# A nanobody against immunity protein 50 from Nonlabens

An aspartate on a β-strand stood out in this binding site, because in the starting model it met both an arginine from the nanobody's CDR1 and the backbone of its CDR3. It belongs to the target, immunity protein 50 of a polymorphic toxin system from Nonlabens. Every structure here was predicted, and every verdict on binding was computed from those structures, not measured.

Target sequence: MNEEIYISDSFGDFNVVVEGDEHSLWAYVFENVNEEYQILCDGFICSRGLTVQSNEDVKTYIEKGSQPPLMEEYASTVAIQENLSPTDISISINMVEIVVEVKSVPFLKIDFEHLKPYSKAVSKDGPYGFAWREEI

Starting nanobody: QVQLVESGGGLVRTGGSLRLSCAASGSVNSRSIMKWYRQAPGLQREWIATILYEETIFYASSVEGRFTGSRENEETVYLYLNNLEPEDTAVYYCEVQPTFRGRPYWGQGTQVTVSS

Folding the sequences together gives this model.
């Protein structure tokens, strides 16, 4: 069983939540609008164990409104990060971007201008966001 | 945040074809989940298709082979209805879910009527 992860940080009217389930770790960006928080975007940080092979495996999660596990075709060589605890995760947030680190390695970057999530866990652009390259 | 406009419905004869459009505005992008539903009078809404990133599409078995979904861009998806039958008569709705966890948004629907 993977340890529960729930971490948040704030910058102005924005709140970033990193939340894990048994399969994956995700970030959610909330904005305070008229005293209500609304989800602006999400970002896939990494897989916590397994990938799935087909779109049909993902369909069930989507129909339930659940976070889908990573499909193998989108997984990078570092996609799987095992034995994560809350102390392995850090959030940095400023006027330009949000960065989430896993074990002191930047894994997710979301820029505020376009709200595009770039992930080291992702090998190509798709439902989980955009593949992170050094020059981005 | 998100506004949806469906269009393309109308009256068509059995065996005919239509193309439905859904245009979304606001906080949507290429990763937003776009879905099609329909509702005939007195029945519950029926899921028809889900369109994910690019051309990853799922269909209900009741329409597979006759209906084809596509995504034109971040804001616009289509549903091609072929070989229409009277039981396809319904109001067709588009739903967008901007993020996997985000709330869904619905349009007002577009009426499709198939005459014998």
């Amino acid at each position: 069983m993977n340890e529960e992860i729930y971490i948040s940080d704030s910058f102005g009217d924005f709140n970033v939540v990193v939340e894990g389930d048994e399969h994956s770790l995700w970030a959610y960006v909330f904005e305070n609008v008229n005293e209500e928080y609304q989800i602006l975007c999400d970002g896939f940080i990494c897989s916590r164990g397994l990938t799935v092979q087909s779109n049909e495996d993902v369909k069930t999660y989507i129909e339930k409104g659940s976070q889908p596990p990573l499909m193998e075709e989108y997984a990078s060589t570092v996609a799987i990060q095992e034995n994560l605890s809350p102390t392995d995760i850090s959030i940095s947030i400023n006027m330009v971007e949000i960065v989430v680190e896993v074990k002191s390695v930047p894994f997710l970057k979301i820029d505020f201008e376009h709200l595009k999530p770039y992930s080291k866990a992702v090998s190509k652009d798709g439902p989980y966001g955009f593949a992170w390259r050094e020059e981005i | 945040q998100v506004q949806l406009v469906e269009s393309g419905g109308g009256l068509v004869r059995t065996g005919g074809s239509l193309r439905l459009s859904c245009a979304a505005s606001g906080s949507v992008n290429s990763r937003s989940i776009m879905k099609w539903y329909r509702q005939a009078p007195g029945l519950q809404r029926e899921w028809i298709a889900t369109i994910l990133y690019e051309e990853t599409i799922f269909y209900a078995s009741s329409v597979e082979g006759r209906f084809t979904g596509s995504r034109e861009n971040e804001e616009t998806v289509y549903l091609y209805l072929n070989n229409l039958e009277p039981e396809d008569t319904a109001v067709y709705y588009c739903e967008v879910q901007p993020t996997f966890r985000g709330r869904p948004y619905w349009g007002q629907g577009t009426q499709v009527t198939v005459s014998s």

Numbering runs sequentially along each chain and follows no antibody scheme. Each trial was compared with the parent sequence, meaning the best design up to that point.

## Along the target helix

Trial 1 made the CDR2 substitution Tyr59Gln, where the tyrosine only grazed the target's helical Lys59. Predicted affinity was essentially unchanged, and the tyrosine stayed. The glutamine hydrogen-bonded to that lysine through its backbone, an interaction that needs no particular side chain.

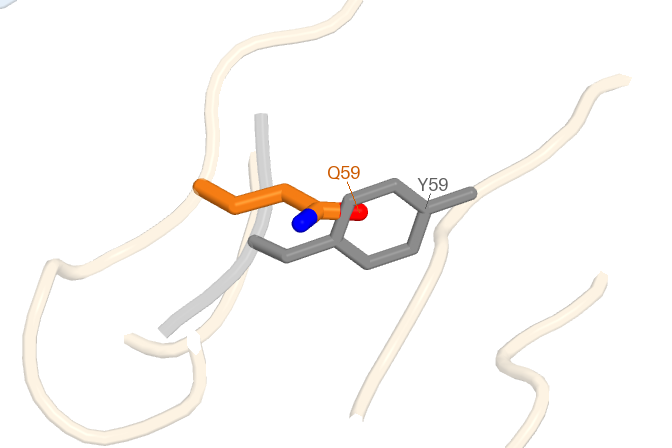
Tyr59Gln is shown with the old side chain gray and the new one orange, while target residues, blue in other close-ups, lie too far away to be drawn. Only one of the repeated predictions is pictured each time, with dashes for its possible hydrogen bonds; the text counts only contacts that most of the models share.

In trial 2, Lys35Tyr replaced a CDR1 lysine that brushed target Ile62. Predicted affinity fell sharply. The variant could not be placed reliably on the target, and so light a contact does not explain the loss, though the ring may have lacked room.

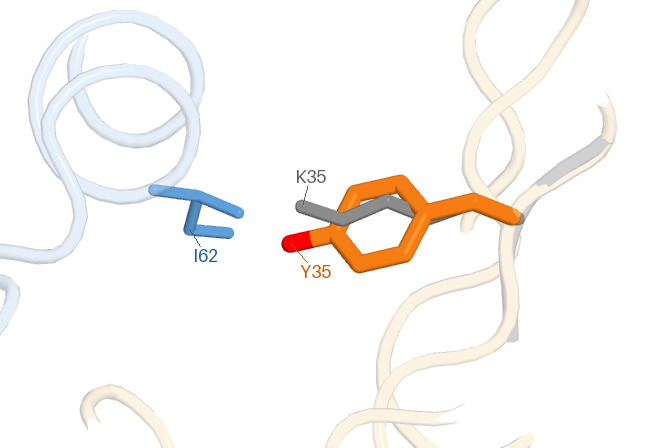
Lys35Tyr is overlaid on the parent's pose beside target Ile62.

## Aromatic and charged contacts across the CDRs

Trial 3 combined Tyr53Asn in CDR2 with Phe100Leu in CDR3. The tyrosine had lain on the target loop of Asp125, Gly126 and Pro127, while the phenylalanine met target Trp26, Ile62 and Pro68 and hydrogen-bonded through its backbone to Asp42. The pair was predicted to weaken binding and was dropped. No dependable pose emerged; losing either ring could have reduced the buried surface.

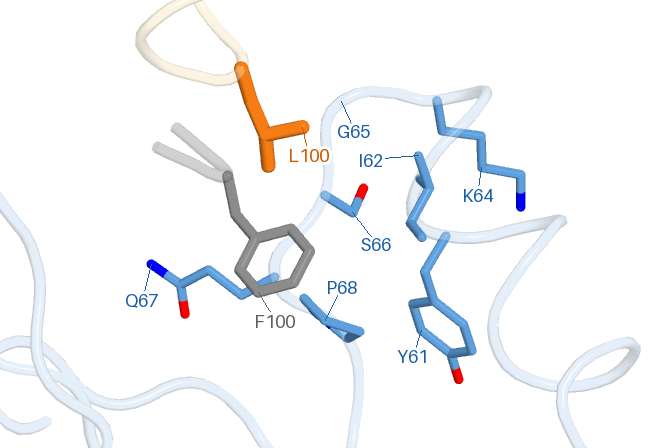
Phe100Leu is overlaid on the parent's pose near target Ile62 and the stretch from Gly65 to Pro68.

Trial 4 paired Arg31Gly with Arg101Leu. In CDR1, Arg31 had formed a salt bridge with target Asp42, hydrogen-bonded to the Pro127 backbone and touched Gly129. In CDR3, Arg101 had bridged to target Glu19 and rested against Tyr28 and Ile39. This variant ranked far lower, with its placement uncertain. Leaving the acidic groups without partners was a plausible cause, though neither arginine was tested alone.

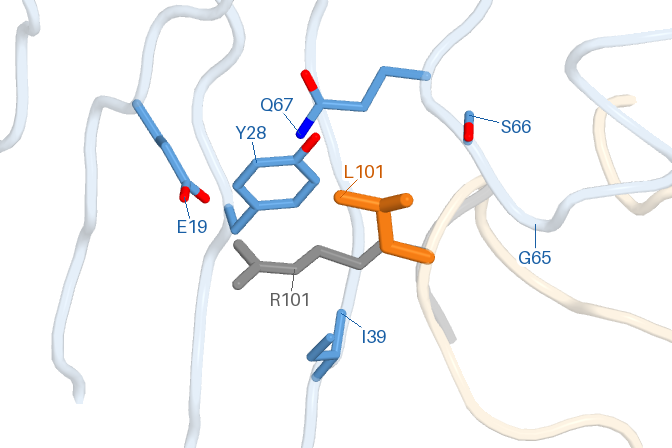
Arg101Leu is superimposed on the parent's pose near target Glu19, Tyr28 and Ile39.

Phe58Pro, in trial 5, changed a CDR2 residue that leaned on Asn55 and Lys59 of the target helix. The design was predicted to bind much more weakly and had no well-defined pose. Proline removes both the ring and a backbone NH, so packing and local shape may both have suffered.

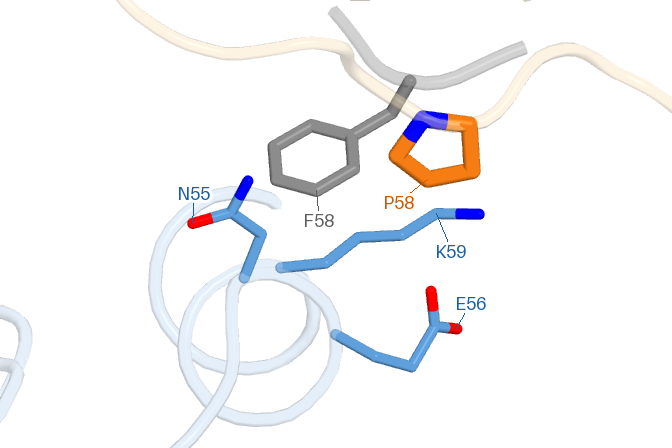
Phe58Pro is laid onto the parent's pose beside target Asn55, Glu56 and Lys59.

Trial 6 introduced Phe100Lys at the CDR3 ring lying among target Trp26, Ile62 and Pro68. The substitution was expected to hurt badly, so the starting design remained the parent sequence. There was no trustworthy pose to inspect, but a flexible, charged side chain probably suited those nonpolar neighbours poorly.

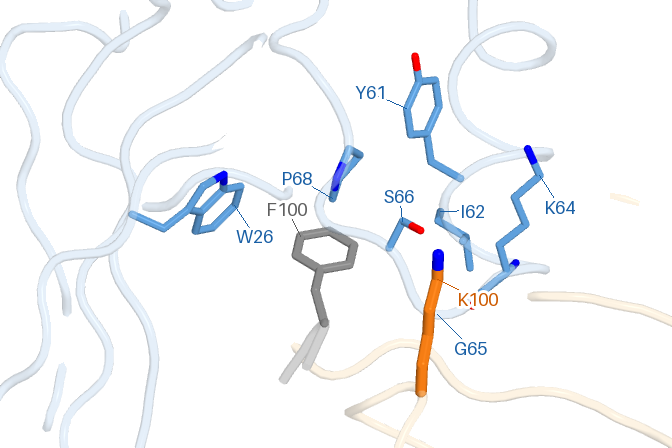
Phe100Lys is laid onto the parent's pose among target residues including Trp26, Ile62 and Pro68.

Trial 7 joined Thr56Leu in CDR2 to Phe100Trp. The threonine had made marginal contact with target Asn55, and the phenylalanine sat against target Trp26, Ile62 and Pro68. Predicted affinity rose, and both substitutions entered the parent sequence.

Leu56 reached target Met71 and Pro127. Trp100 kept the contacts with target Trp26 and Pro68 and the backbone bond to Asp42, and extended over Ser66 and Gln67. Both larger side chains plausibly buried more surface, but their contributions could not be separated.

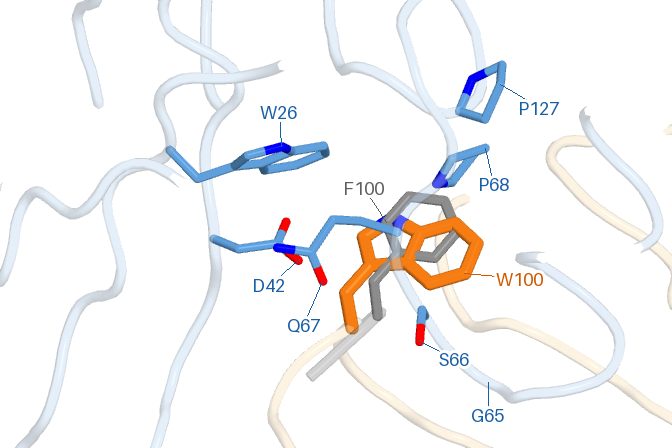
Phe100Trp is shown with target Trp26, Asp42, Pro127 and the stretch from Gly65 to Pro68.

## CDR2 between the helix and the Pro127 loop

Trial 8 tested Phe58Glu, whose ring in the new parent lay against target Asn55, Val58, Lys59 and Ile62. Predicted affinity fell steeply, and no reliable pose was found. Despite the nearby lysine, a carboxylate was probably a poor replacement on a surface made largely of hydrocarbon.

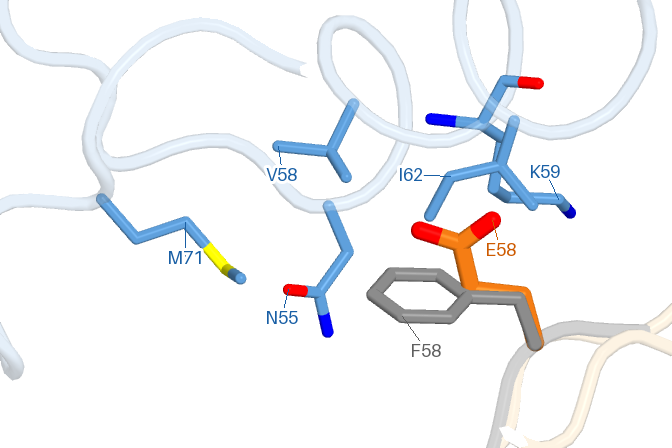
Phe58Glu is overlaid on the parent's pose with target Asn55, Val58, Lys59, Ile62 and Met71.

Trial 9 made Phe58Tyr at the same ring on the target helix. This was predicted to strengthen binding and was carried forward. The tyrosine touched the same target residues, so the contacts did not explain the gain. Its hydroxyl may have suited a partly exposed edge while the ring preserved the packing.

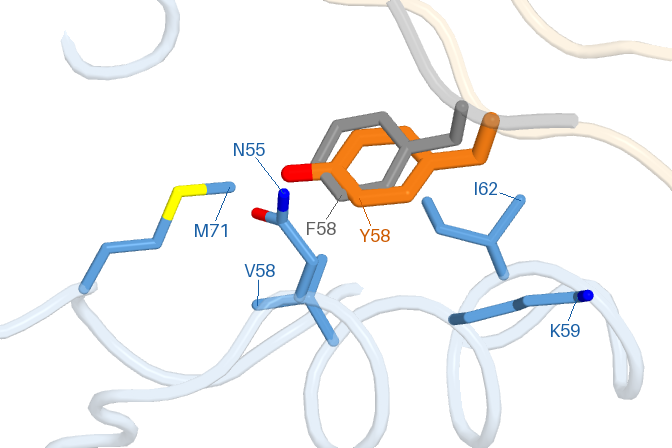
Phe58Tyr is shown with target Asn55, Val58, Lys59, Ile62 and Met71.

In trial 10, Tyr53Asp replaced the ring covering target Asp125, Gly126 and Pro127. The variant ranked lower. The aspartate found no lasting partner, and binder Leu56 lost target Met71, although binder Arg31 gained target Pro117. A short side chain presumably could not cover the loop, and repulsion from target Asp125 may have added to the cost.

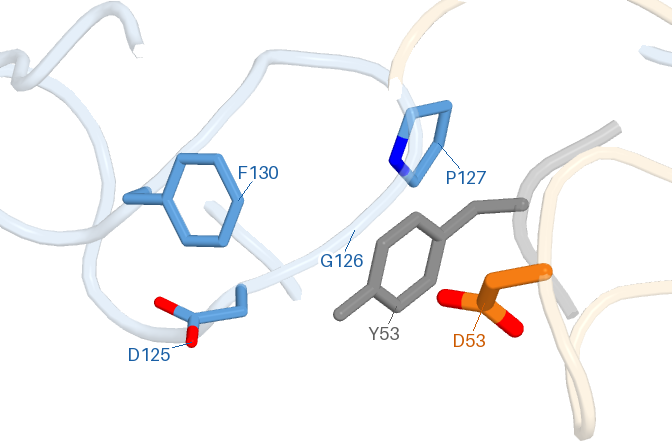
Tyr53Asp is shown beside target Asp125, Gly126, Pro127 and Phe130.

Trial 11 put the opposite charge against that loop with Tyr53Arg. Binding was predicted to be far weaker. The arginine formed a salt bridge with target Asp42, and the nanobody shifted. Binder Asn29 gained a hydrogen bond to the backbone of target Ile39, and binder Thr99 met target Glu19 and Tyr28. However, binder Arg31 lost target Pro127 and Gly129, and binder Leu52 also left Pro127. The new salt bridge apparently did not repay the disturbed fit on the loop.

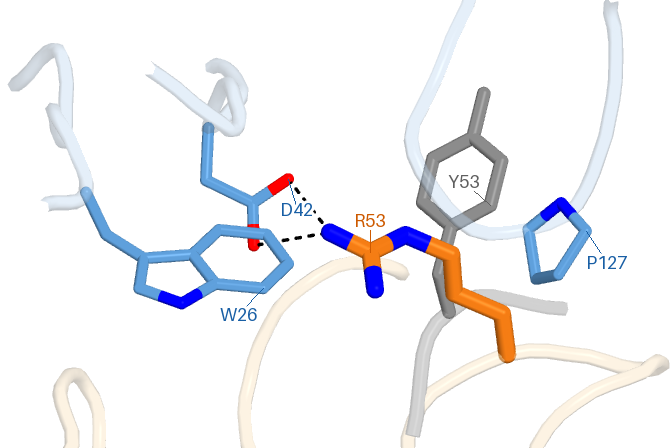
Tyr53Arg is shown near target Trp26, Asp42 and Pro127, with the parent laid onto the variant's pose.

Tyr53Thr, in trial 12, placed a small branched residue where the ring had spanned target Asp125 to Pro127. Predicted affinity fell, and Tyr53 was retained. Threonine reached only target Gly126, while binder Arg31 again picked up target Pro117. A glycine-proline stretch leaves a shallow surface exposed, which a flat ring probably covered better.

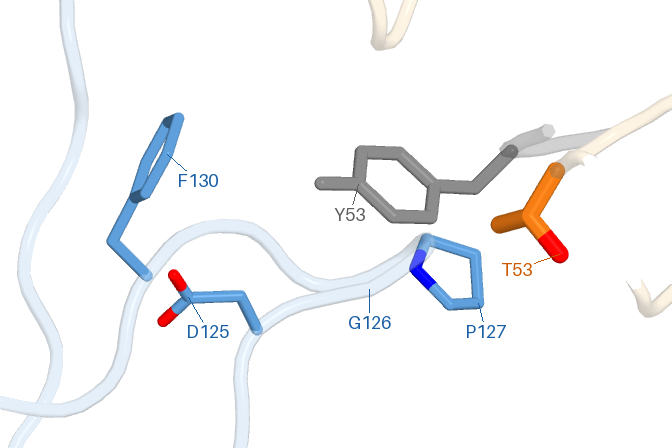
Tyr53Thr is shown beside target Asp125, Gly126, Pro127 and Phe130.

## CDR3 at the strands and the Pro68 loop

Trial 13 made Trp100Val, where the indole now lay on target Ile62, Ser66, Gln67 and Pro68. The design was predicted to bind more weakly. Valine kept only Gln67, and the pose moved: binder Trp47 lost target Glu63, and binder Thr50 lost target Ile62. Binder Arg31 traded target Gly129 for packing against Trp26 and Asp42, and binder Asn29 bonded to the backbone of target Leu115. Hydrophobicity without breadth seemed insufficient here.

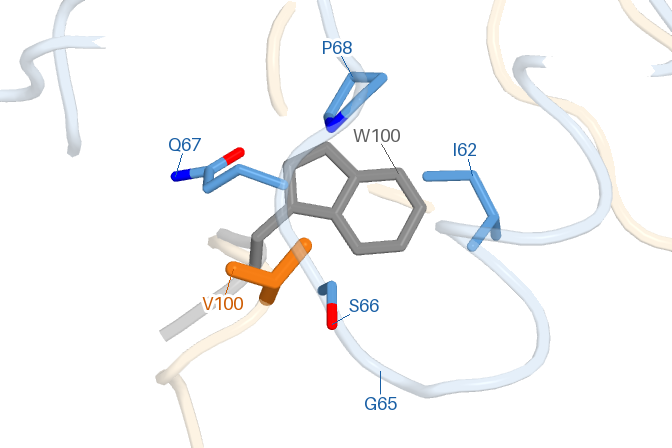
Trp100Val is shown with target Ile62 and the stretch from Gly65 to Pro68.

In trial 14, Pro98Ile changed a CDR3 residue with no persistent target contact. The variant ranked higher and became the parent sequence. Isoleucine only grazed target Leu40, while binder Trp100 gained target Gly65 and binder Tyr58 lost target Asn55. These small changes hardly explained the result; releasing the proline's backbone restraint may have let CDR3 settle better.

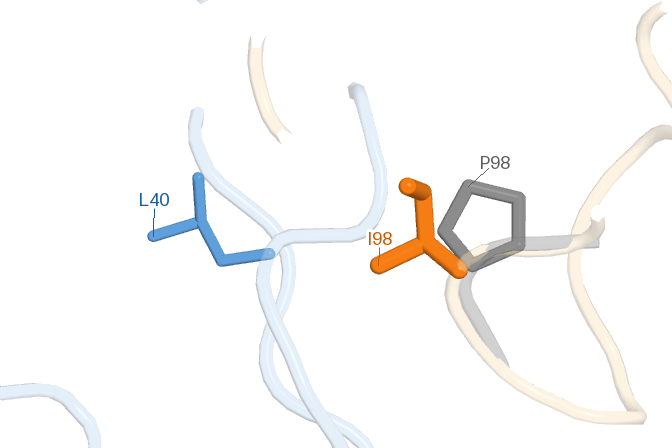
Pro98Ile is shown beside target Leu40.

## The CDR2 face and the interface rim

Trial 15 combined Leu56Pro with Tyr59Gln. The leucine had rested on target Met71 and Pro127, and the tyrosine's backbone by now hydrogen-bonded to target Lys59. Together they were predicted to weaken binding greatly. Gln59 kept the backbone bond, but Pro56 merely brushed target Tyr74, and binder Arg101 lost target Phe30. Because Tyr59Gln alone had been neutral, albeit in an earlier parent, the proline was the likelier cause.

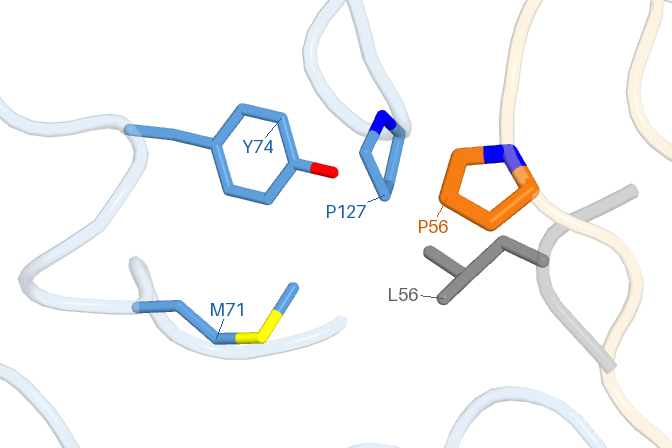
Leu56Pro is shown with target Met71, Tyr74 and Pro127.

Trial 16 applied Tyr53Ser to the ring over target Asp125, Gly126 and Pro127. The substitution was expected to hurt and was not kept. Serine made no stable contact, again suggesting that a hydroxyl could not stand in for the ring. Binder Arg31 and Leu56 gained target Pro117 and Tyr74, respectively, while binder Ser61 lost its hydrogen bond to target Lys59 and binder Arg101 left target Phe30.

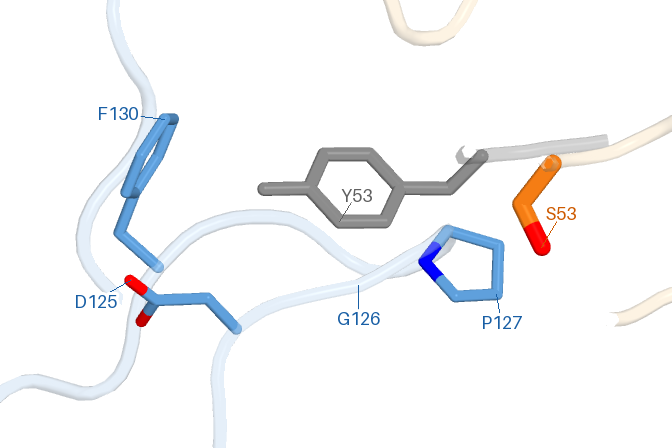
Tyr53Ser is shown beside target Asp125, Gly126, Pro127 and Phe130.

Trial 17 paired Met34Phe in CDR1 with Gly102Ala in CDR3. The methionine had no consistent target contact, and the glycine just reached target Ile39. Predicted affinity held level, so the parent sequence stood. Phe34 still had no steady partner and Ala102 only skimmed Ile39, which probably explains why so little changed.

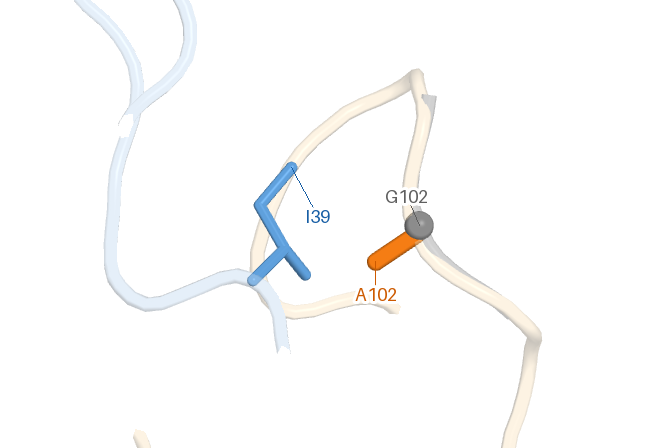
Gly102Ala is shown beside target Ile39.

In trial 18, Tyr58Asn replaced the ring lying on target Val58, Lys59 and Ile62. The variant ranked much lower and could not be positioned with confidence. As with proline and glutamate here, losing the aromatic face against the helix was the likely reason.

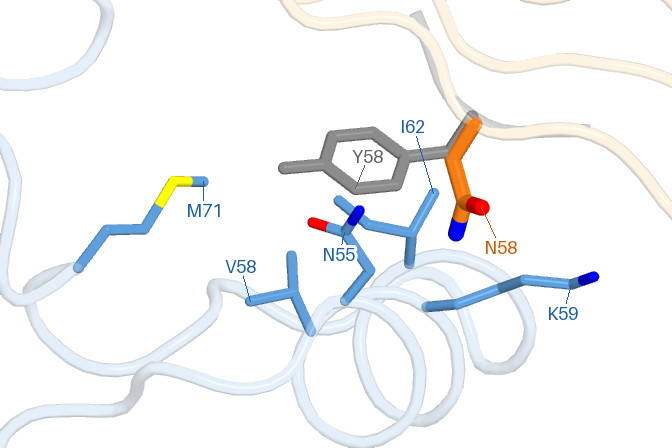
Tyr58Asn is overlaid on the parent's pose with target Asn55, Val58, Lys59, Ile62 and Met71.

## The whole interface

The best design came from trial 14 and carried Thr56Leu, Phe58Tyr, Pro98Ile and Phe100Trp. It ranked far higher than the start, with a confidently predicted interface.

Final nanobody: QVQLVESGGGLVRTGGSLRLSCAASGSVNSRSIMKWYRQAPGLQREWIATILYEELIYYASSVEGRFTGSRENEETVYLYLNNLEPEDTAVYYCEVQITWRGRPYWGQGTQVTVSS

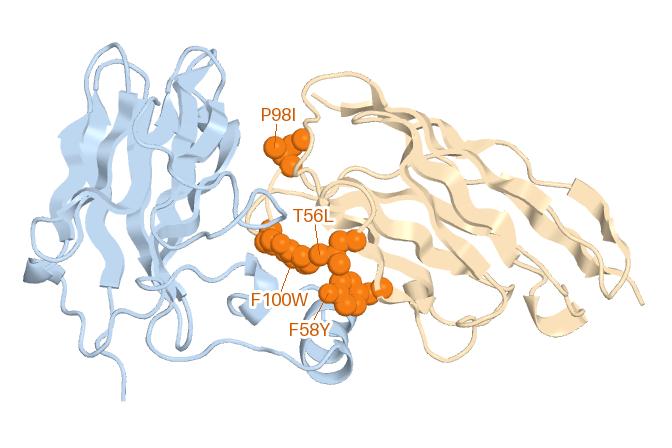
The final complex is shown with the target pale blue, the binder pale orange and the side chains that differ from the start as orange spheres.

The predictions favored broad aromatic side chains on the binder: Tyr53 over the target's Asp125 to Pro127 loop, Tyr58 against its helix, and Trp100 across its Ile62 and Gly65 to Pro68. They also favored isoleucine over proline at binder position 98. Nonpolar Leu56 fitted target Met71 and Pro127, though its gain was seen only together with Trp100.

The favored design kept binder Arg31 and Arg101 paired with target Asp42 and Glu19. Its framework took part too, with Trp47 on the target helix and Ser61 and Glu64 engaging target Lys59, although those positions were never varied. The predictions argued against small or charged replacements for the rings at binder positions 53, 58 and 100, proline at 58 and probably 56, tyrosine at 35, and removing both arginines together.